Substitutions in a helical minibinder against a Treponema phagedenis leucine-rich repeat protein

Target, a leucine-rich repeat domain-containing protein from Treponema phagedenis (possibly a single domain of it): MDKIRMRTNAGSIKLRVTTKDGSPCEVWNDGKKIAELQSNNWENIAVQNDAEEIIIKGYDIQELGCSNNQLTALNASGCTRLQVLYCSRNKLTTLNVNGCTSLQGLYCEHNQLTALNASGLTSLKELYCSNNQLTTLNASGCTSLQELYCNNNKLSAEVFKKIFEDLPERKWNYGIKREQP

Starting binder, 93 residues: MTPEEREIQRQIEALLEIIGATHGIGDSIVSENPDSEDIQDAFQSLVEQMHRVKMVIFGMPPAGGEVERRVREAAAAVEELIRSLEAIIEMAQ

Folding the sequences together gives this model.
């Protein structure tokens, strides 16, 4: 069973979760099931207790859309089937995707992240982390990476140079955007 | 690489450039309209559609009869992205 944990300051959240076999997911808050999500369906969920985590429970979760939800923390660690994570335009200070070994697309731009660890995500093809406060970005072992947008952060020129030197040879040509002055 | 493969490569690169430009324009519009849930929702849908198109492109074999059909499907999907961006531009006016 996969578990994705999140925190929000909002009174409601809008989510879409996709599972491999189309099975529904459960949404839990404060030890109570507060919703059931049909696979691949956008649903608005009232948050019963914003002092407690929201937990999404499901089997073989492949996609999560949770952008625009005022999320402050998101932990998808151990979701080995997760292929795509859309968590842009939140207030994330923490994002954990450790062990998401099937992850192909991570879209986390417009948050408040100071560090992002994508190390060992060997399936990752797209990483959009622009418009954060990143001083560190670990993309080591992202051997499938083809697009990286990391502009509008606090990455030093030395960090940019290392990231570019570590990028794999790409099959298709893409822009990799630096932080602009 | 054969001449046919080079032409397919150019078409794919052009599609990816259009996708990137579409994302950039939409991102700017959303940033300038932070209180519009309609614009935010439309852009989120556009981003998800962009990702699906790119995953199709990234999964194409280098050659074969299906490549031409998949490129045509990707081009049609990019046209849908452009129309979605145009709708976002109209929402912001």

The site comprised target strands bearing Tyr86, Tyr107, Tyr128 and Tyr149 among charged residues such as Lys14, Arg16, Glu126 and Glu147, together with the flanking loops. Helix 1 of the binder ran from target Trp172 and Asn173 to Arg89 and His110, and helix 2 lay across the strands. All structures, and every gain or loss of binding, came from computation rather than measurement. Each variant was compared with its parent, the best design at that point. Substitutions always refer to the binder.

1. Glu48Val+Phe58Ile altered helix 2. Glu48 had formed a salt bridge with target Arg16 and lain against Tyr86, while Phe58 had rested on target Lys125, Glu126 and Gln146. In the prediction, the pair appeared to impair binding severely, and it was discarded. No reliable bound structure was obtained. Valine cannot pair with arginine, and isoleucine lacks the broad face of an aromatic ring, so either loss may have been responsible.

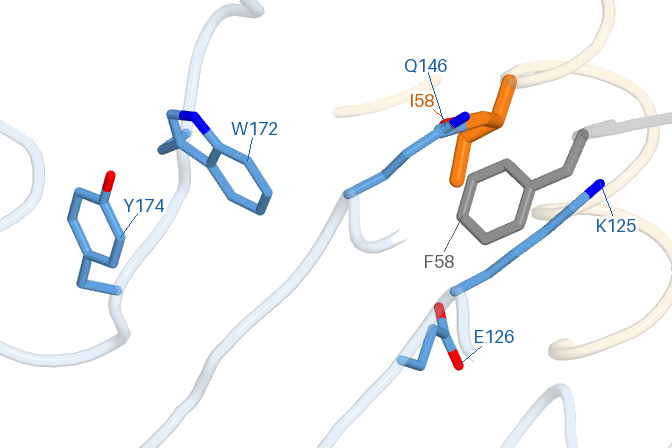
Phe58Ile near target Lys125, Glu126 and Gln146, with the old side chain in gray, the new in orange and target residues in blue. Here and below, any dashes link polar atoms that lie close in one sampled model; the text counts only contacts that most of the models share.

2. Gln40Thr+Asp41Asn changed the beginning of helix 2, where Gln40 had contacted target Asn68 and Asp41 had paired with target Lys14. With these substitutions, the binder was predicted to grip the target less well, and the parent was kept. The variant could not be placed with confidence. Asparagine removes the charge that attracted the lysine, and the shorter threonine may not have reached Asn68.

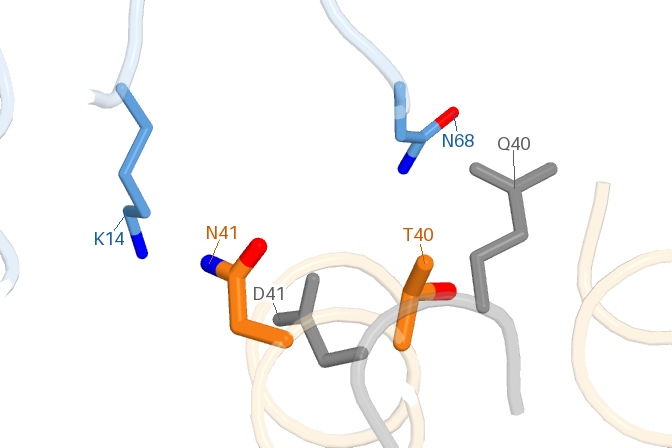
Gln40Thr and Asp41Asn with target Lys14 and Asn68.

3. Ile12Val+Phe43Gln involved both helices. Ile12 had leaned on target Trp172, whereas Phe43 had only grazed target Arg89. Following these substitutions, predicted binding was reduced, and neither was retained. The bound arrangement was uncertain. Valine offers the tryptophan less nonpolar surface, and replacing a large aromatic residue with a polar one could have loosened the binder's own packing.

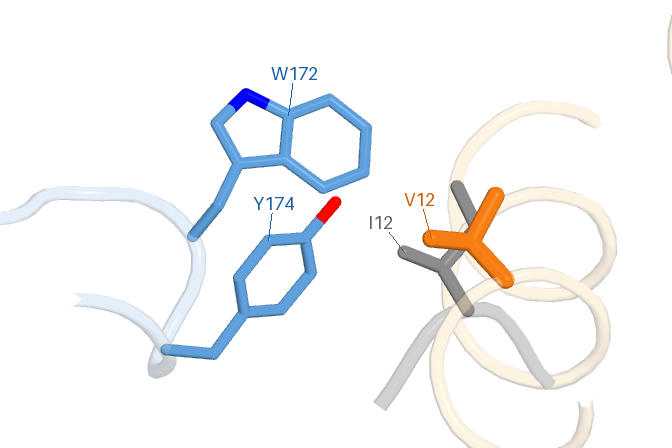
Ile12Val beside target Trp172 and Tyr174.

4. Asp27Glu+Phe43Leu again replaced Phe43, along with Asp27 of helix 1. Asp27 had made a salt bridge and a backbone hydrogen bond with target Arg89, and had nestled against and hydrogen-bonded to target His110. Applied to the parent, the pair disfavored computed binding and was set aside. No dependable model of the complex emerged. Glutamate keeps the charge but adds a methylene group, which may have pushed the carboxylate out of register; a cost from Leu43 was also possible.

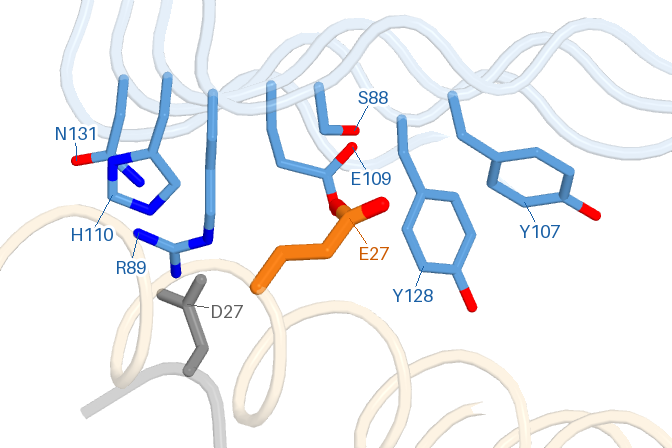
Asp27Glu, overlaid on the parent's pose, near target Arg89, Glu109 and His110.

5. Gly20Arg+Lys54Ala added a side chain on helix 1 and shortened one on helix 2. Gly20 had made no persistent target contact, while Lys54 had formed salt bridges with target Glu126 and Glu147 and a hydrogen bond to Tyr128. The pair appeared to improve predicted binding greatly, and this variant became the parent. Arg20 lay against target Tyr149, and Ala54 only brushed Glu126. Binder Met55 gained contact with Glu126, while binder His51 lost contact with target Tyr86. Arginine's long chain and flat guanidinium group suit an aromatic surface, and removing the lysine may have let helix 2 settle differently. The contributions could not be separated, but the lysine's salt bridges were evidently dispensable in this combination.

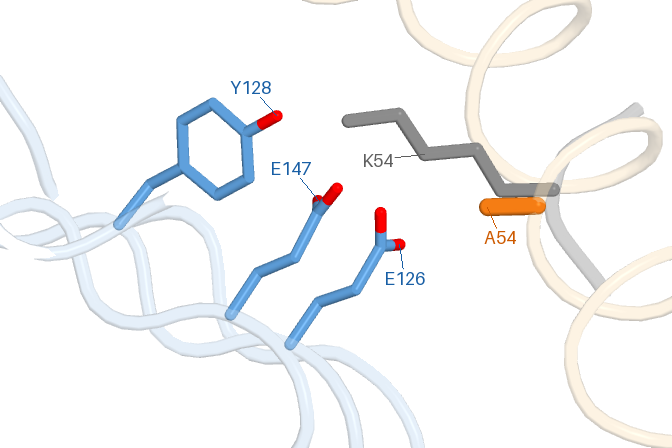
Lys54Ala with target Glu126, Tyr128 and Glu147.

6. Gly59Ala+Met60Leu changed the end of helix 2 and the following loop, where neither residue had held a lasting target contact. With this pair, the modelled binder gripped the target far more weakly, and the parent stood. The complex was not confidently modelled, and direct contacts offered no explanation. Glycine at a helix end often adopts backbone angles unfavorable to other residues, so the turn may have been disturbed.

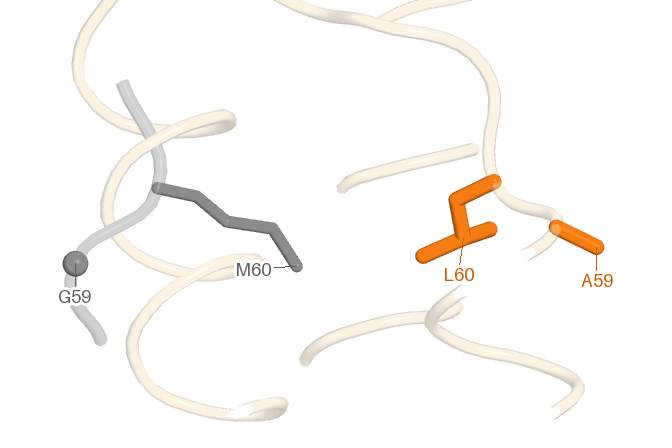
Gly59Ala and Met60Leu, overlaid on the parent's pose, with no target residue near enough to draw.

7. Gln40Ala+Met60Leu combined the same loop substitution with truncation of Gln40, the neighbor of target Asn68. Following these substitutions, computed binding was sharply reduced, and the variant was dropped. Its position on the target was unresolved. Both Gln40 replacements had shortened the side chain, and both Leu60 variants had fared poorly, so either the Asn68 contact or the loop's conformation could have mattered.

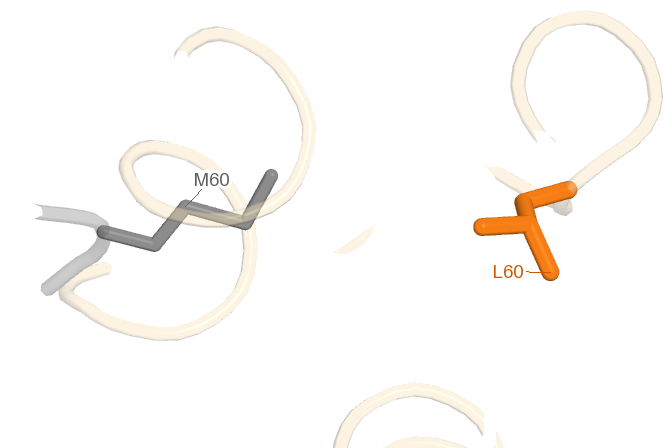
Met60Leu, superposed on the parent's pose, with no target residue within drawing range.

8. Ser31Asp+Glu79Arg replaced a helix 1 serine that had hydrogen-bonded to target Arg89 and a helix 3 glutamate without a stable target contact. Applied to the parent, the pair strongly disfavored predicted binding and was not kept. No trustworthy pose was found. Although aspartate complements arginine, it would have placed a second negative charge one helical turn from binder Asp27, possibly perturbing that residue's interactions. The charge reversal at position 79 could also have affected the binder itself.

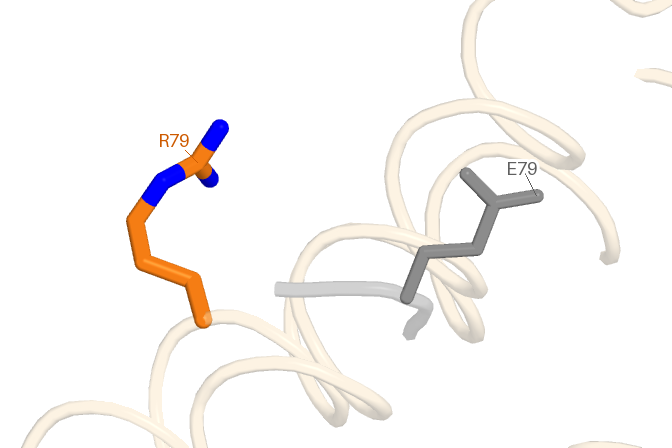
Glu79Arg, overlaid on the parent's pose, with no target residue close enough to show.

9. Met50Val+Arg72Glu altered helices 2 and 3. Met50 had lain across target Tyr107 and Tyr128, and Arg72 had made no sustained target contact. The pair appeared to improve binding in the model, and both substitutions were carried forward. Val50 made only marginal contact with Tyr128, and Glu72 did not engage the target. Elsewhere, binder Glu13 gained a hydrogen bond to the backbone of target Asn173, and binder Arg20 came against target Lys177 despite their like charges. Binder His51 and Met55 lost interactions with target Glu126. These shifts suggested a small reseating of the binder, although the contacts did not establish which substitution helped.

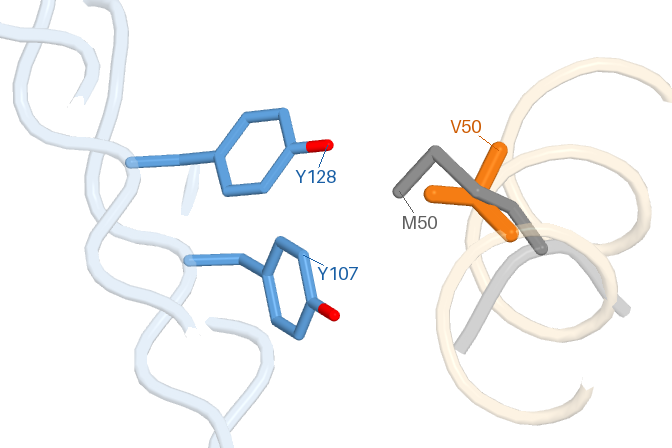
Met50Val beside target Tyr107 and Tyr128.

10. Asp38Glu+Val50Arg lengthened two helix 2 side chains. Asp38 had not engaged the target, and Val50 had just reached target Tyr128. With these substitutions, the binder was expected to grip the target about as well as before, and the parent was retained. Glu38 made no steady contact, but Arg50 formed a salt bridge with target Glu126 and both lay against and hydrogen-bonded to Tyr128. Binder Met55 regained Glu126, while binder Arg20 and Val47 lost contact with target Lys177 and Tyr107, respectively. The new polar interactions may have been offset by these losses or by the cost of shedding water.

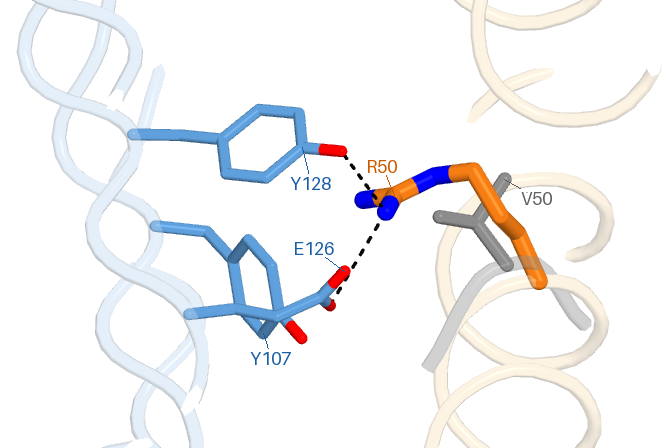
Val50Arg with target Tyr107, Glu126 and Tyr128.

11. Arg20Glu+Pro62Ala reversed the charge of the residue lying against target Tyr149 and Lys177, and replaced a loop proline that had skimmed target Lys171. Following these substitutions, predicted binding was greatly reduced, and the parent was unchanged. Glu20 kept both contacts and formed a salt bridge with Lys177, while Ala62 remained peripheral. Binder His51 regained a hydrogen bond to target Glu126, and binder Glu13 lost its bond to the target backbone. The contacts did not readily explain so large a decline. Glutamate may have suited the tyrosine and nearby target Glu147 less well than arginine, or the loop may have needed proline's rigidity.

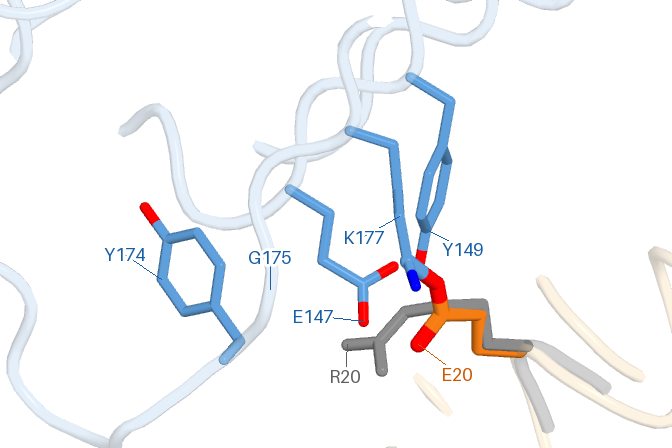
Arg20Glu among target Glu147, Tyr149 and Lys177.

12. Gln9Arg+Glu13Met changed successive turns of helix 1. Gln9 had lightly touched target Asn173, and Glu13 had rested against that residue and hydrogen-bonded to its backbone. Applied to the parent, the pair heavily disfavored modelled binding and was discarded. No convincing complex was obtained. Methionine cannot reproduce the carboxylate's hydrogen bond, and the added positive charge may have been unwelcome beside a target loop carrying Arg170 and Lys171.

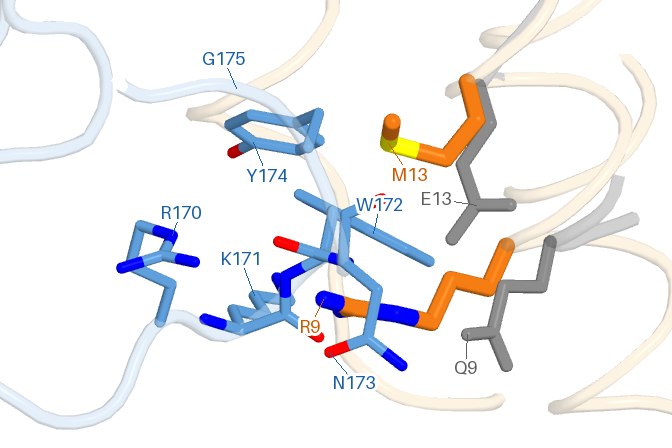
Gln9Arg and Glu13Met, overlaid on the parent's pose, beside the target loop from Arg170 to Gly175.

13. Gln9Asn+Pro61Glu shortened the side chain near target Asn173 and replaced a loop proline that had grazed target Lys171 and Trp172. The pair appeared to have essentially no effect on computed binding and was not adopted. Asn9 contacted Trp172 and Asn173, Glu61 paired with Lys171, and binder Pro62 came against Trp172. Binder Glu13 lost its hydrogen bond to the Asn173 backbone, which therefore seemed dispensable here. Exposed salt bridges often contribute little, and gains and losses may have cancelled.

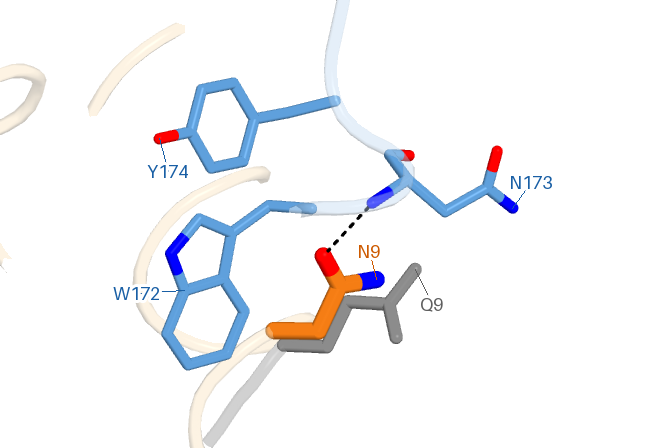
Gln9Asn with target Trp172, Asn173 and Tyr174.

14. Ile12Thr+Ser31Asp altered the helix 1 residues that had rested on target Trp172 and hydrogen-bonded to target Arg89, respectively. With this pair, the binder was predicted to grip the target much less well, and the parent remained. Thr12 still touched Trp172, and Asp31 formed a salt bridge with Arg89. Binder Gln44 gained a hydrogen bond to target Ser67, and binder His51 and Met55 re-engaged target Glu126, but binder Arg20 left target Lys177. Threonine, like valine earlier, presumably covered the tryptophan less well than isoleucine, and crowding of negative charge around Arg89 may have added to the cost.

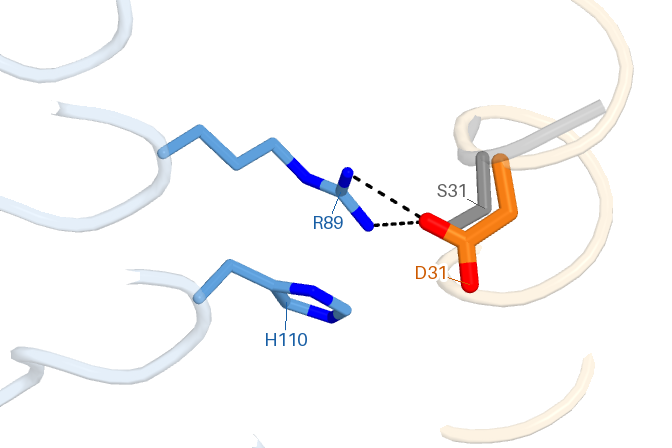
Ser31Asp with target Arg89 and His110.

15. Gln9Lys+Asp27Glu replaced the glutamine at the fringe of target Asn173 and the aspartate held by target Arg89 and His110, close to the like-charged Glu109. Following these substitutions, modelled binding was substantially reduced, and neither was kept. The binding mode could not be established. The result echoed the earlier variants with a basic residue at position 9 or glutamate at position 27, consistent with charge repulsion at the former or excess length at the latter.

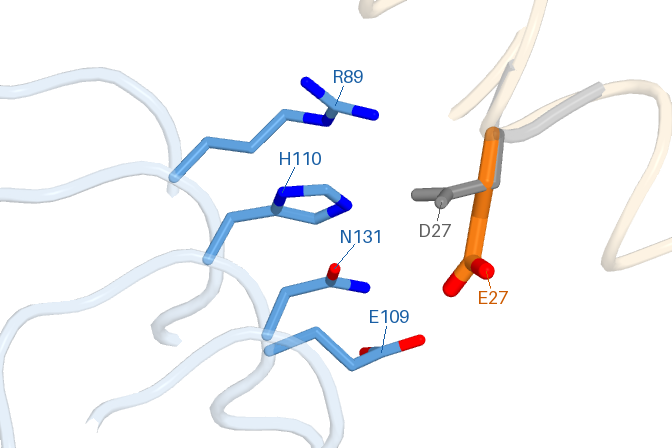
Asp27Glu, superposed on the parent's pose, among target Arg89, Glu109, His110 and Asn131.

16. Gln9Tyr+Val30Trp introduced two aromatic residues into helix 1, where Gln9 had brushed target Asn173 and Val30 had sat against target Arg89. Applied to the parent, the pair strongly disfavored predicted binding and was dropped. No reliable placement was found. Tryptophan may have been too bulky for the space beside Arg89. At position 9, only the smaller asparagine had appeared in a variant that matched its parent, suggesting that size could matter there as well as charge.

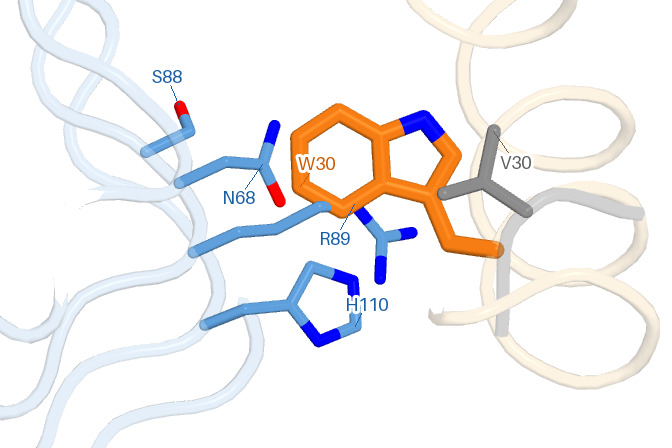
Val30Trp, overlaid on the parent's pose, near target Asn68, Ser88, Arg89 and His110.

17. Arg20Met+Met60Phe replaced the arginine adjoining target Tyr149 and Lys177 and the loop methionine that now lightly touched target Lys171. The pair appeared to impair computed binding severely, and the parent was kept. The bound structure remained uncertain. Methionine preserves much of arginine's length but lacks the guanidinium group, which may have been important beside the tyrosine. However, every variant replacing Met60 had also fared poorly, so the loop was an equally plausible cause.

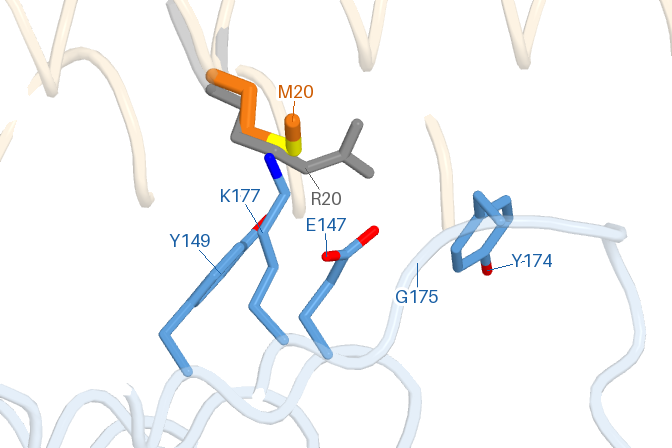
Arg20Met, overlaid on the parent's pose, near target Glu147, Tyr149 and Lys177.

18. Glu13Lys+Ser31Asp changed the helix 1 residues that had hydrogen-bonded to the target Asn173 backbone and to target Arg89, respectively. With these substitutions, the modelled binder gripped the target less well, and the variant was not retained. Lys13 made no lasting contact, while Asp31 again paired with Arg89. Binder Gln44 gained a hydrogen bond to target Ser67, and binder Arg20 no longer lay against target Lys177. Loss of the Asn173 contact may have contributed. Asp31 had accompanied a predicted decline with each of its partner substitutions, suggesting that it was a poor replacement for serine, although it was never tested alone.

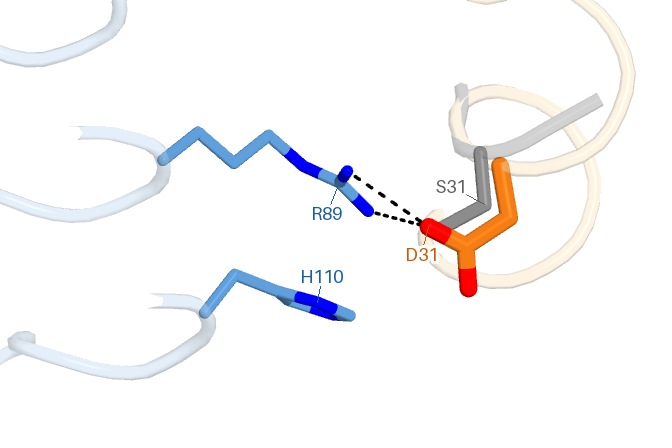
Ser31Asp beside target Arg89 and His110.

The best design overall was variant 9, carrying Gly20Arg+Met50Val+Lys54Ala+Arg72Glu. Its predicted binding was far better than that of the starting binder, and its interface was modelled with confidence.

Final binder: MTPEEREIQRQIEALLEIIRATHGIGDSIVSENPDSEDIQDAFQSLVEQVHRVAMVIFGMPPAGGEVERRVEEAAAAVEELIRSLEAIIEMAQ

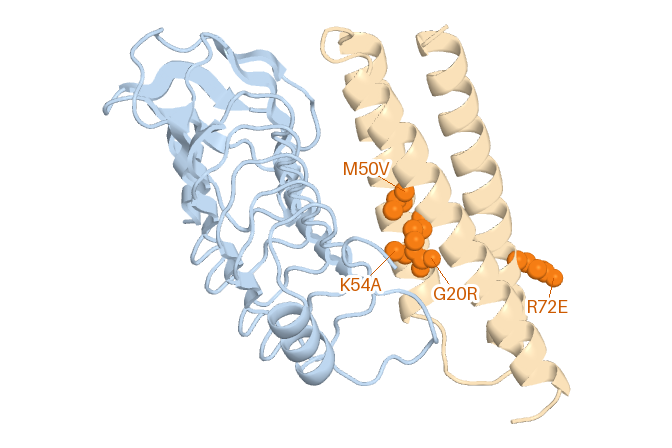
The final complex, with the target in pale blue, the binder in pale orange and side chains differing from the start as orange spheres.

Because substitutions were tested in pairs, preferences at single positions remained inferences. On helix 1, the predictions favored nonpolar side chains at binder Ile12 and Leu16 against target Trp172 and Tyr174, Glu13 beside target Asn173, and arginine at position 20 over target Tyr149. Binder His23 hydrogen-bonded to target Glu109 and rested on Tyr128. Around target Arg89 and His110, the favored arrangement was compact: a short acid at position 27, a small hydrophobic residue at 30 and a neutral hydroxyl at 31.

On helix 2, the favored design kept Gln40 against target Asn68 and acids at positions 41 and 48 opposite target Lys14 and Arg16. Binder Gln44, Val47 and His51 covered the surface formed by target Trp42, Tyr86 and Tyr107, while binder Met55 and the aromatic Phe58 lay over the region around target Lys125. Small residues sufficed at positions 50 and 54, although arginine was accommodated at 50.

The predictions argued against large or basic residues at position 9, smaller ones at 12, glutamate at 27, bulk at 30, aspartate at 31, and replacing Arg20, Phe43, Gly59 or Met60. No variant that introduced a salt bridge improved on its parent, so they favored side chains that fit the target's aromatic surface and loops over additional charge pairs.